Student: The target is a fungal protein with a scytalone dehydratase-like domain.

Its sequence is: MGSIGSMSPIGKERITFDEWLDCSGVLYEWADCYDNKNWYGLMDIIAPTLTIDYDKVNNAKFTDLPAEKYIAMMSDPLFLGDELVASQHLIGATKWEKVSDVEMVSHHQSRAAHQRFEDVRRRDVAVKGHGHGTVTTFYKKIDGQWKWAGIKTKVIWNEFDFEHVFRGAAGKE

The starting minibinder is: GESDVYEEFLRRNVELMAKEFGYTEKEVAALKDIAVKIAAHNDDYDFDELTKDLTPEERARVRAGARELRKNHKKIFLVMFSV

Modelled complex:
Amino acid sequence: MGSIGSMSPIGKERITFDEWLDCSGVLYEWADCYDNKNWYGLMDIIAPTLTIDYDKVNNAKFTDLPAEKYIAMMSDPLFLGDELVASQHLIGATKWEKVSDVEMVSHHQSRAAHQRFEDVRRRDVAVKGHGHGTVTTFYKKIDGQWKWAGIKTKVIWNEFDFEHVFRGAAGKE
Amino acid sequence: GESDVYEEFLRRNVELMAKEFGYTEKEVAALKDIAVKIAAHNDDYDFDELTKDLTPEERARVRAGARELRKNHKKIFLVMFSV
Repeated sequence: MGSIGSMSPIGKERITFDEWLDCSGVLYEWADCYDNKNWYGLMDIIAPTLTIDYDKVNNAKFTDLPAEKYIAMMSDPLFLGDELVASQHLIGATKWEKVSDVEMVSHHQSRAAHQRFEDVRRRDVAVKGHGHGTVTTFYKKIDGQWKWAGIKTKVIWNEFDFEHVFRGAAGKE
Repeated sequence: GESDVYEEFLRRNVELMAKEFGYTEKEVAALKDIAVKIAAHNDDYDFDELTKDLTPEERARVRAGARELRKNHKKIFLVMFSV
């Protein structure tokens, strides 16, 4: 007998404890890799192709995006790859939806704090800015392992001077 | 290197704008060249050089399109890196 309980009378399977444990771990590692700039670790936990949905930004939805392109985008040294930028991607209350035995979705409350230091001494903060919103995360089970398979973001508001945290965004004014 | 995802996004943006607003092939070509500069965060690009083969009316349209590309570029960063 497996660890999976009986199916829900309403026709949707509940997430099992093992599925929850594995997918929650993947979600944590995603945020942790961002905050530690561990791009190799991030590559290890993501699916080979991704769905990235920045809804309402000029139809900015990417389907079947190669993982390598996503990593290149996130690790850009003018953005999160900037060693002067510290971040913390806080994962709040999370709701789970089981799509199938191999597809999972989570929705979490999100707060991502950022600050950029003036220089490598990290004594003085040049810019501080945060984002508040919710994040939908997609997961796929590939070769018996749950992988991060994409994201859909909903930014509710930004706090402080978020627009100038990243040097790549501070271009022509 | 530079992320080709940002360039791809902006080039898709130019194509959508061309269909919606009826840009000519010359205006589209100029906007695509500008999109490469914006994606590379190049504040020093020479607008007059990139648009030297355009009429004053075409230049005005391209300048307005370039402003829209910058707005969309900024929007994607605000969403992409906020959460």

What is the site like?

Tutor: It is largely hydrophobic, lined by target residues such as Y54, V57, F62, M73, F79 and F162, with polar ones like N158 among them. The binder meets it mainly through helices 1 and 4. All structures and effects on binding here are computed, so treat them as reasonable guesses rather than measurements.

Student: In the first trial, how does F81W compare with the parent, meaning the best design so far?

Tutor: It probably matches the parent. In helix 4, either ring rests against target M74, F79, L80 and F166, while the backbone hydrogen-bonds to target H114. The larger ring finds no new partner.

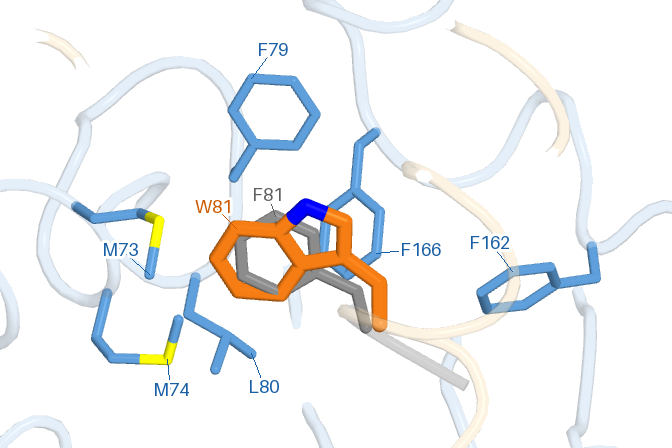
F81W near target M74, F79, L80 and F166, with the old side chain gray, the new one orange and target residues blue. In every panel, a dashed line is a polar contact in that particular model; a bond that most other predictions lack is treated as absent in the text.

Student: Does F81Y damage binding?

Tutor: No, predicted binding is stable. Tyrosine keeps those contacts and adds a hydrogen bond to the target's M73 backbone, which may only repay the cost of taking its hydroxyl out of water.

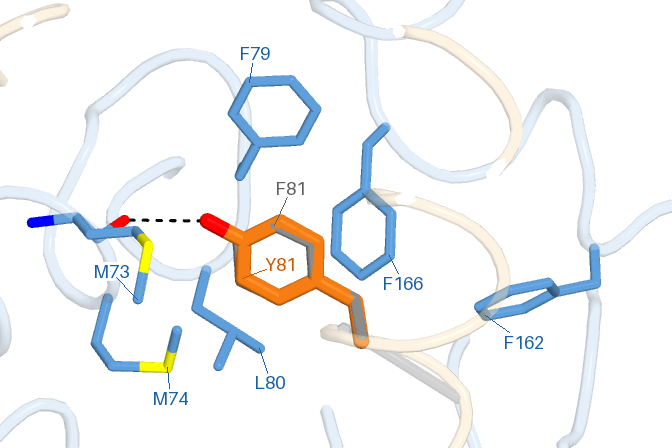
F81Y beside target M73, M74, F79 and F166.

Student: Do D43L and S82L together make the binder stickier?

Tutor: No, it is predicted to be less sticky. L82 still touches target V155 and F162 but cannot form serine's hydrogen bond to N158. Binder loop residue 43 also loses its bond to the target's K172 backbone. Either loss could matter.

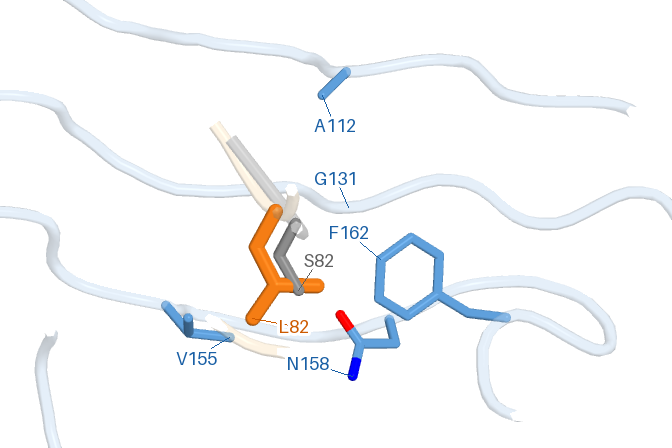
S82L among target V155, N158 and F162.

Student: Which binds more tightly, the S82Y variant or the parent?

Tutor: The parent is expected to. Tyrosine cannot be placed reliably, so its contacts are unknown. It may be too bulky for the space serine occupies beside target N158.

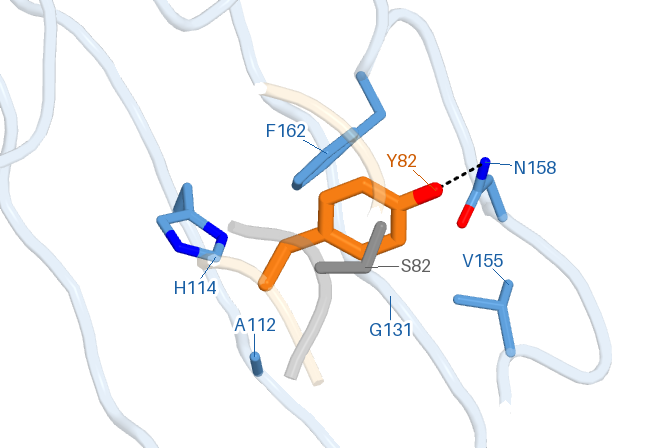
S82Y with target H114, V155, N158 and F162.

Student: How does I76L fare?

Tutor: It probably outperforms the parent, and is carried forward. This helix 4 residue stays against target Y54 and trades A60 for V57. Leucine branches farther from the backbone, which may suit both the helix and this hydrophobic patch.

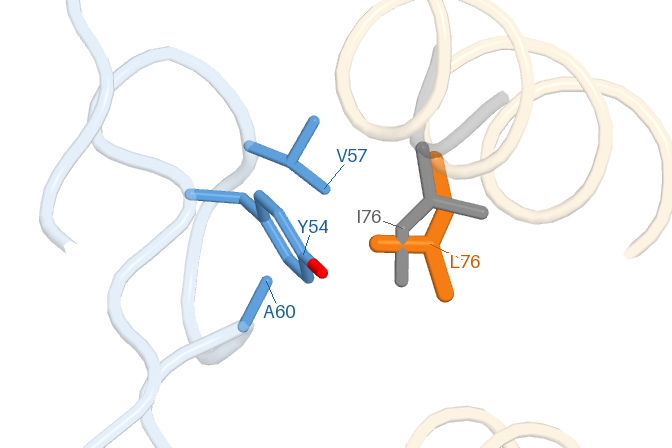
I76L beside target Y54, V57 and A60.

Student: Do D43E and K74M hurt binding?

Tutor: No, modelled binding holds steady, and the parent stays. Binder residue 43 leaves target K172, while residue 74 in helix 4 exchanges a salt bridge with target E163 for nonpolar contact with A169. That bridge seems replaceable.

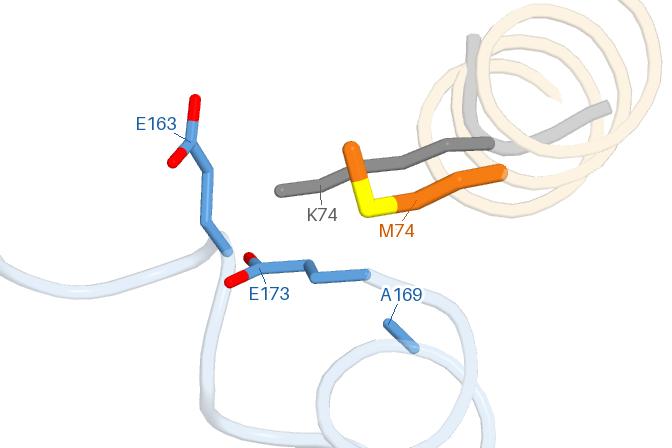
K74M near target E163, A169 and E173.

Student: Is the binder stickier with L78N?

Tutor: No, about equally sticky in the prediction. In helix 4, leucine lies against target F162 and E163, whereas asparagine hydrogen-bonds to N158. The polar gain may offset the lost packing.

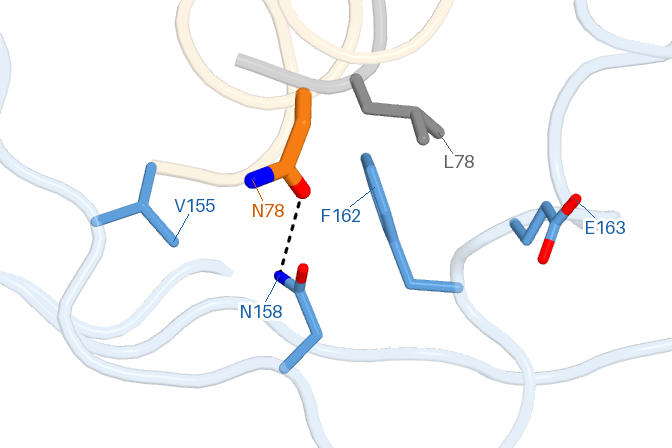
L78N among target N158, F162 and E163.

Student: Which holds tighter, D43E alone or the parent?

Tutor: Neither; their predictions look equivalent. Glutamate keeps the contact with target K172, adds a backbone hydrogen bond to it and reaches G171, with no evident benefit.

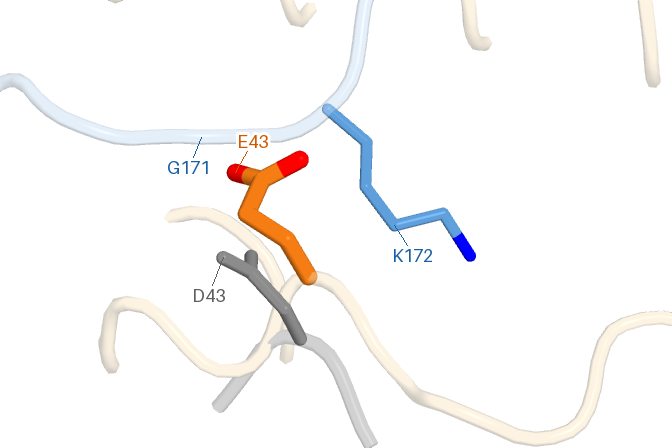
D43E beside target G171 and K172.

Student: How does F77I measure up?

Tutor: It probably outperforms the parent by a wide margin, and becomes the new parent. Both side chains meet target F79 from helix 4. Nearby, binder V79 gains target K56, while binder L76 loses target V57. A compact side chain may fit better, but these contacts don't explain so large a gain.

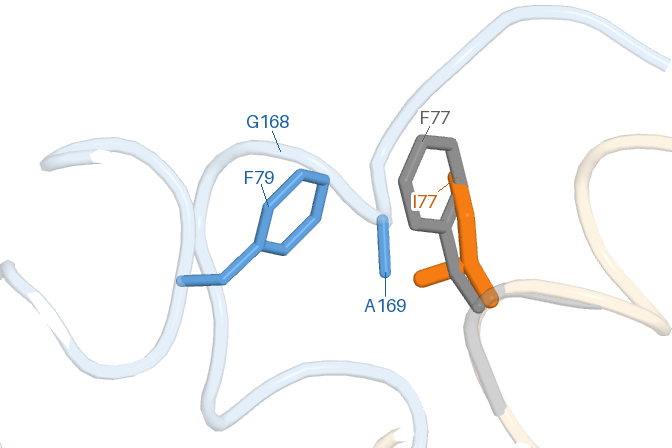
F77I with target F79, G168 and A169.

Student: Does V83L weaken binding?

Tutor: No, computed binding is unchanged. The binder's terminal valine already touches target S110, G131, H132, V135 and T153. Leucine also reaches target G133 and V155, but valine apparently fills the space well enough.

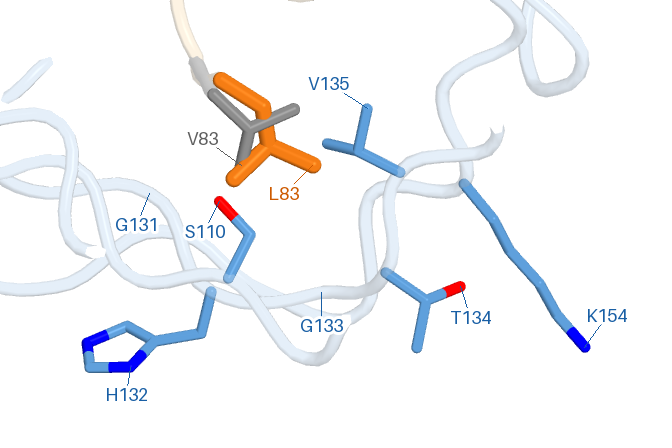
V83L among target S110, G131, H132, G133 and V135.

Student: Does D44E add any stickiness?

Tutor: No, it is expected to be about as sticky. This loop aspartate only grazes target K172, and glutamate finds no lasting partner, so little seems at stake.

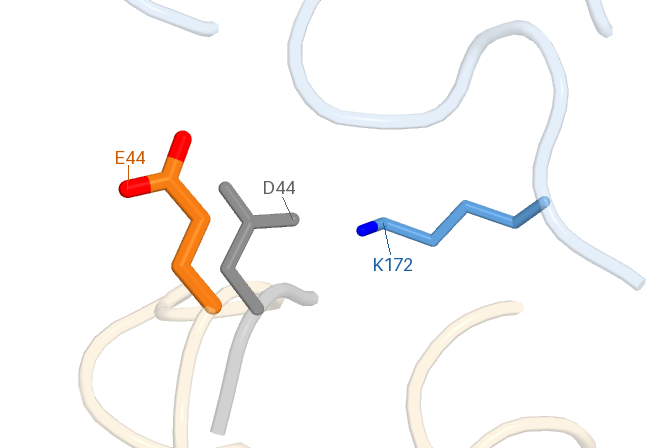
D44E near target K172.

Student: Which binds better, the parent or a variant with V5D and F9V?

Tutor: The parent, by a large predicted margin. In helix 1, V5 nestles against target F62, L65 and M73, whereas aspartate hardly engages. Shrinking binder F9 keeps target A60 and F62 but gives up V57 and N59. A charge on a greasy patch and a missing ring could both hurt; this trial cannot separate them.

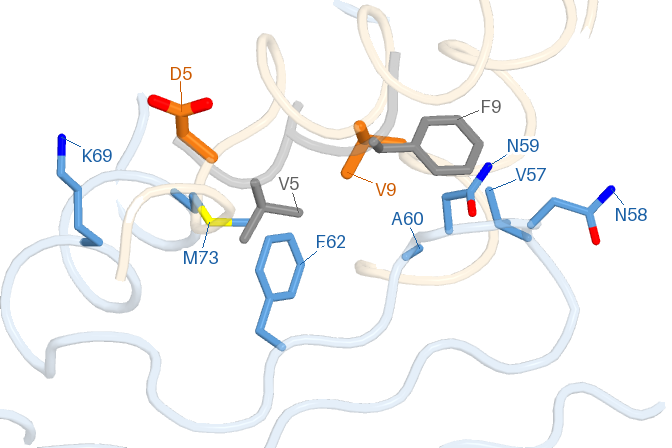
V5D and F9V with target V57, N59, A60, F62 and M73.

Student: What is the effect of E2D?

Tutor: It probably matches the parent. Near the binder's N-terminus, glutamate merely brushes target K69, and the shorter aspartate makes no stable contact.

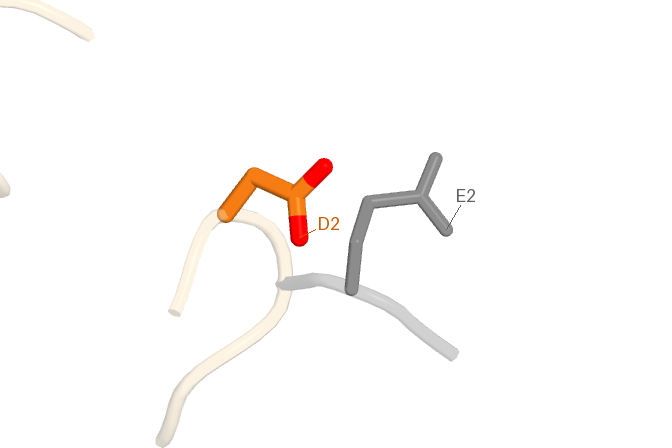
E2D, with the old binder laid onto the new pose and no target residue close enough to draw.

Student: Does L76F damage binding?

Tutor: It does; predicted binding suffers. Leucine touches target Y54, and phenylalanine adds V57, A60 and F62, but binder F9 loses its own contact with target F62. The ring may crowd its neighbour, so more contact need not mean a better fit.

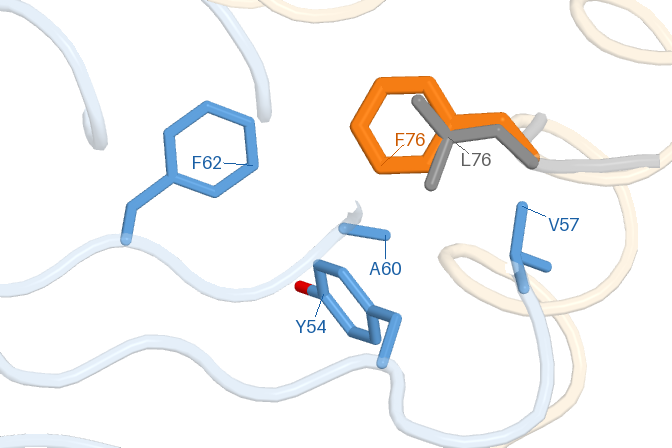
L76F among target Y54, V57, A60 and F62.

Student: Do H41I and R70Q make it stickier?

Tutor: No, less sticky, as modelled. Binder loop residue 41 still meets target L78 and F79, while residue 70 in helix 4 loses its faint contact with target K172 and E173. Histidine's polar ring or arginine's charge might matter, but the contacts don't settle it.

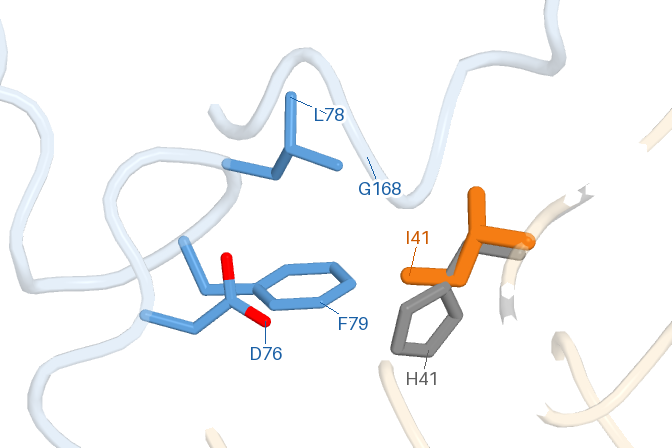
H41I near target D76, L78 and F79.

Student: Which binds more tightly, the parent or L16S with F81G?

Tutor: The variant is predicted to, and both mutations are carried forward. In helix 1, L16 only skims target N59, whereas serine hydrogen-bonds to it. G81 gives up the ring's packing against target M74, F79, L80 and F166, and binder H41 gains a hydrogen bond to target D76. Removing bulk may let the binder settle differently, but neither mutation can take the credit alone.

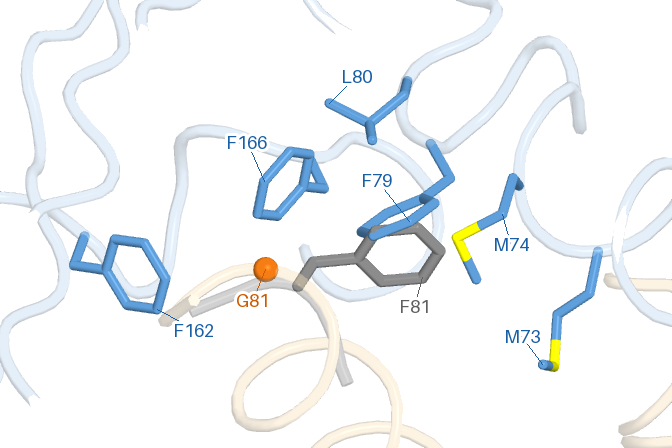
F81G with target M74, F79, L80 and F166.

Student: How do R12Y and K74L compare with that parent?

Tutor: The pair probably underperforms it. In helix 1, R12 hydrogen-bonds to the target backbone at N59 and K61 and leans on F62; tyrosine merely touches N59. Binder S16 loses its hydrogen bond too, and residue 74 leaves target A169. The lost bonds are a plausible cause, though K74L may contribute.

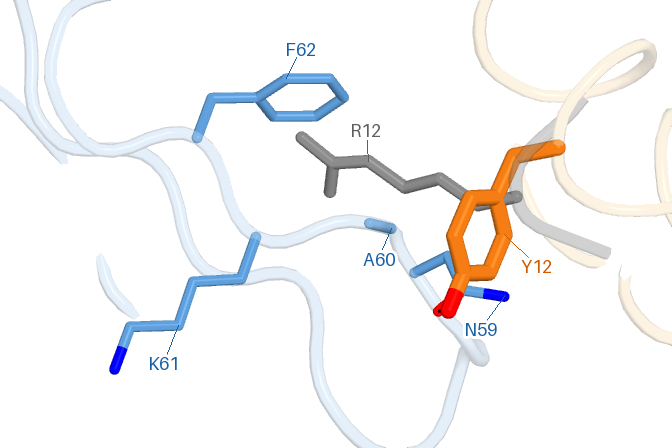
R12Y beside target N59, K61 and F62.

Student: Does E2P harm binding?

Tutor: No, binding is expected to hold. Glutamate has no steady partner in this parent, and proline scarcely reaches target A72 and M73, so the position looks peripheral. The parent stays.

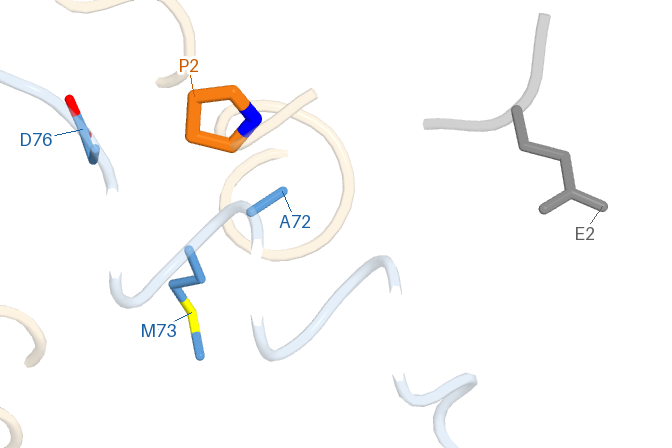
E2P near target A72, M73 and D76, with the old binder laid onto the new pose.

Student: Which variant ranks highest overall?

Tutor: The one carrying L16S, I76L, F77I and F81G. It is predicted to bind far better than the start, with a confidently modelled interface.

Its sequence is: GESDVYEEFLRRNVESMAKEFGYTEKEVAALKDIAVKIAAHNDDYDFDELTKDLTPEERARVRAGARELRKNHKKLILVMGSV

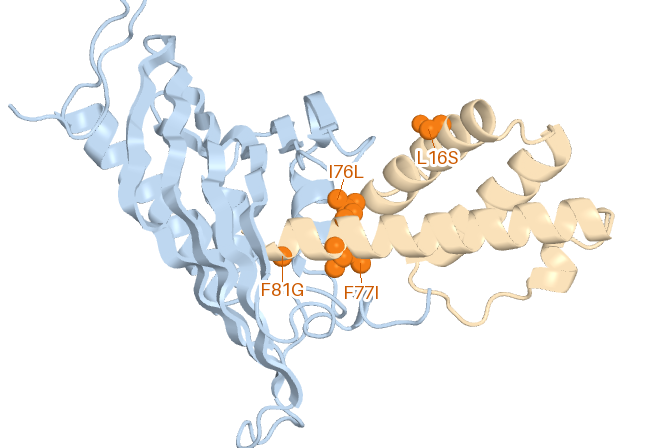
The final complex, with the target pale blue, the binder pale orange and side chains that differ from the start as orange spheres.

Student: So what does this target want from a binder?

Tutor: The predictions favor medium-sized hydrophobic side chains on helix 4: leucine at 76 against target Y54 and V57, and isoleucine at 77 against target F79. Binder V79 and M80 also cover target Y54, though neither is varied. Position 81 needs no ring, at least alongside S16. On helix 1, they favor keeping V5 and F9 over the target's nonpolar surface around V57, F62 and M73.

Around that core, they favor hydrogen bonds: binder R12 and S16 to target N59, and a small serine at 82 to target N158. Binder H41 and R70 are best not replaced together, while the single mutations at 2, 43, 44, 78 and 83 change little. The predictions argue against aromatic rings at 76 and 77, bulk at 82, and a charge at 5 combined with a smaller side chain at 9.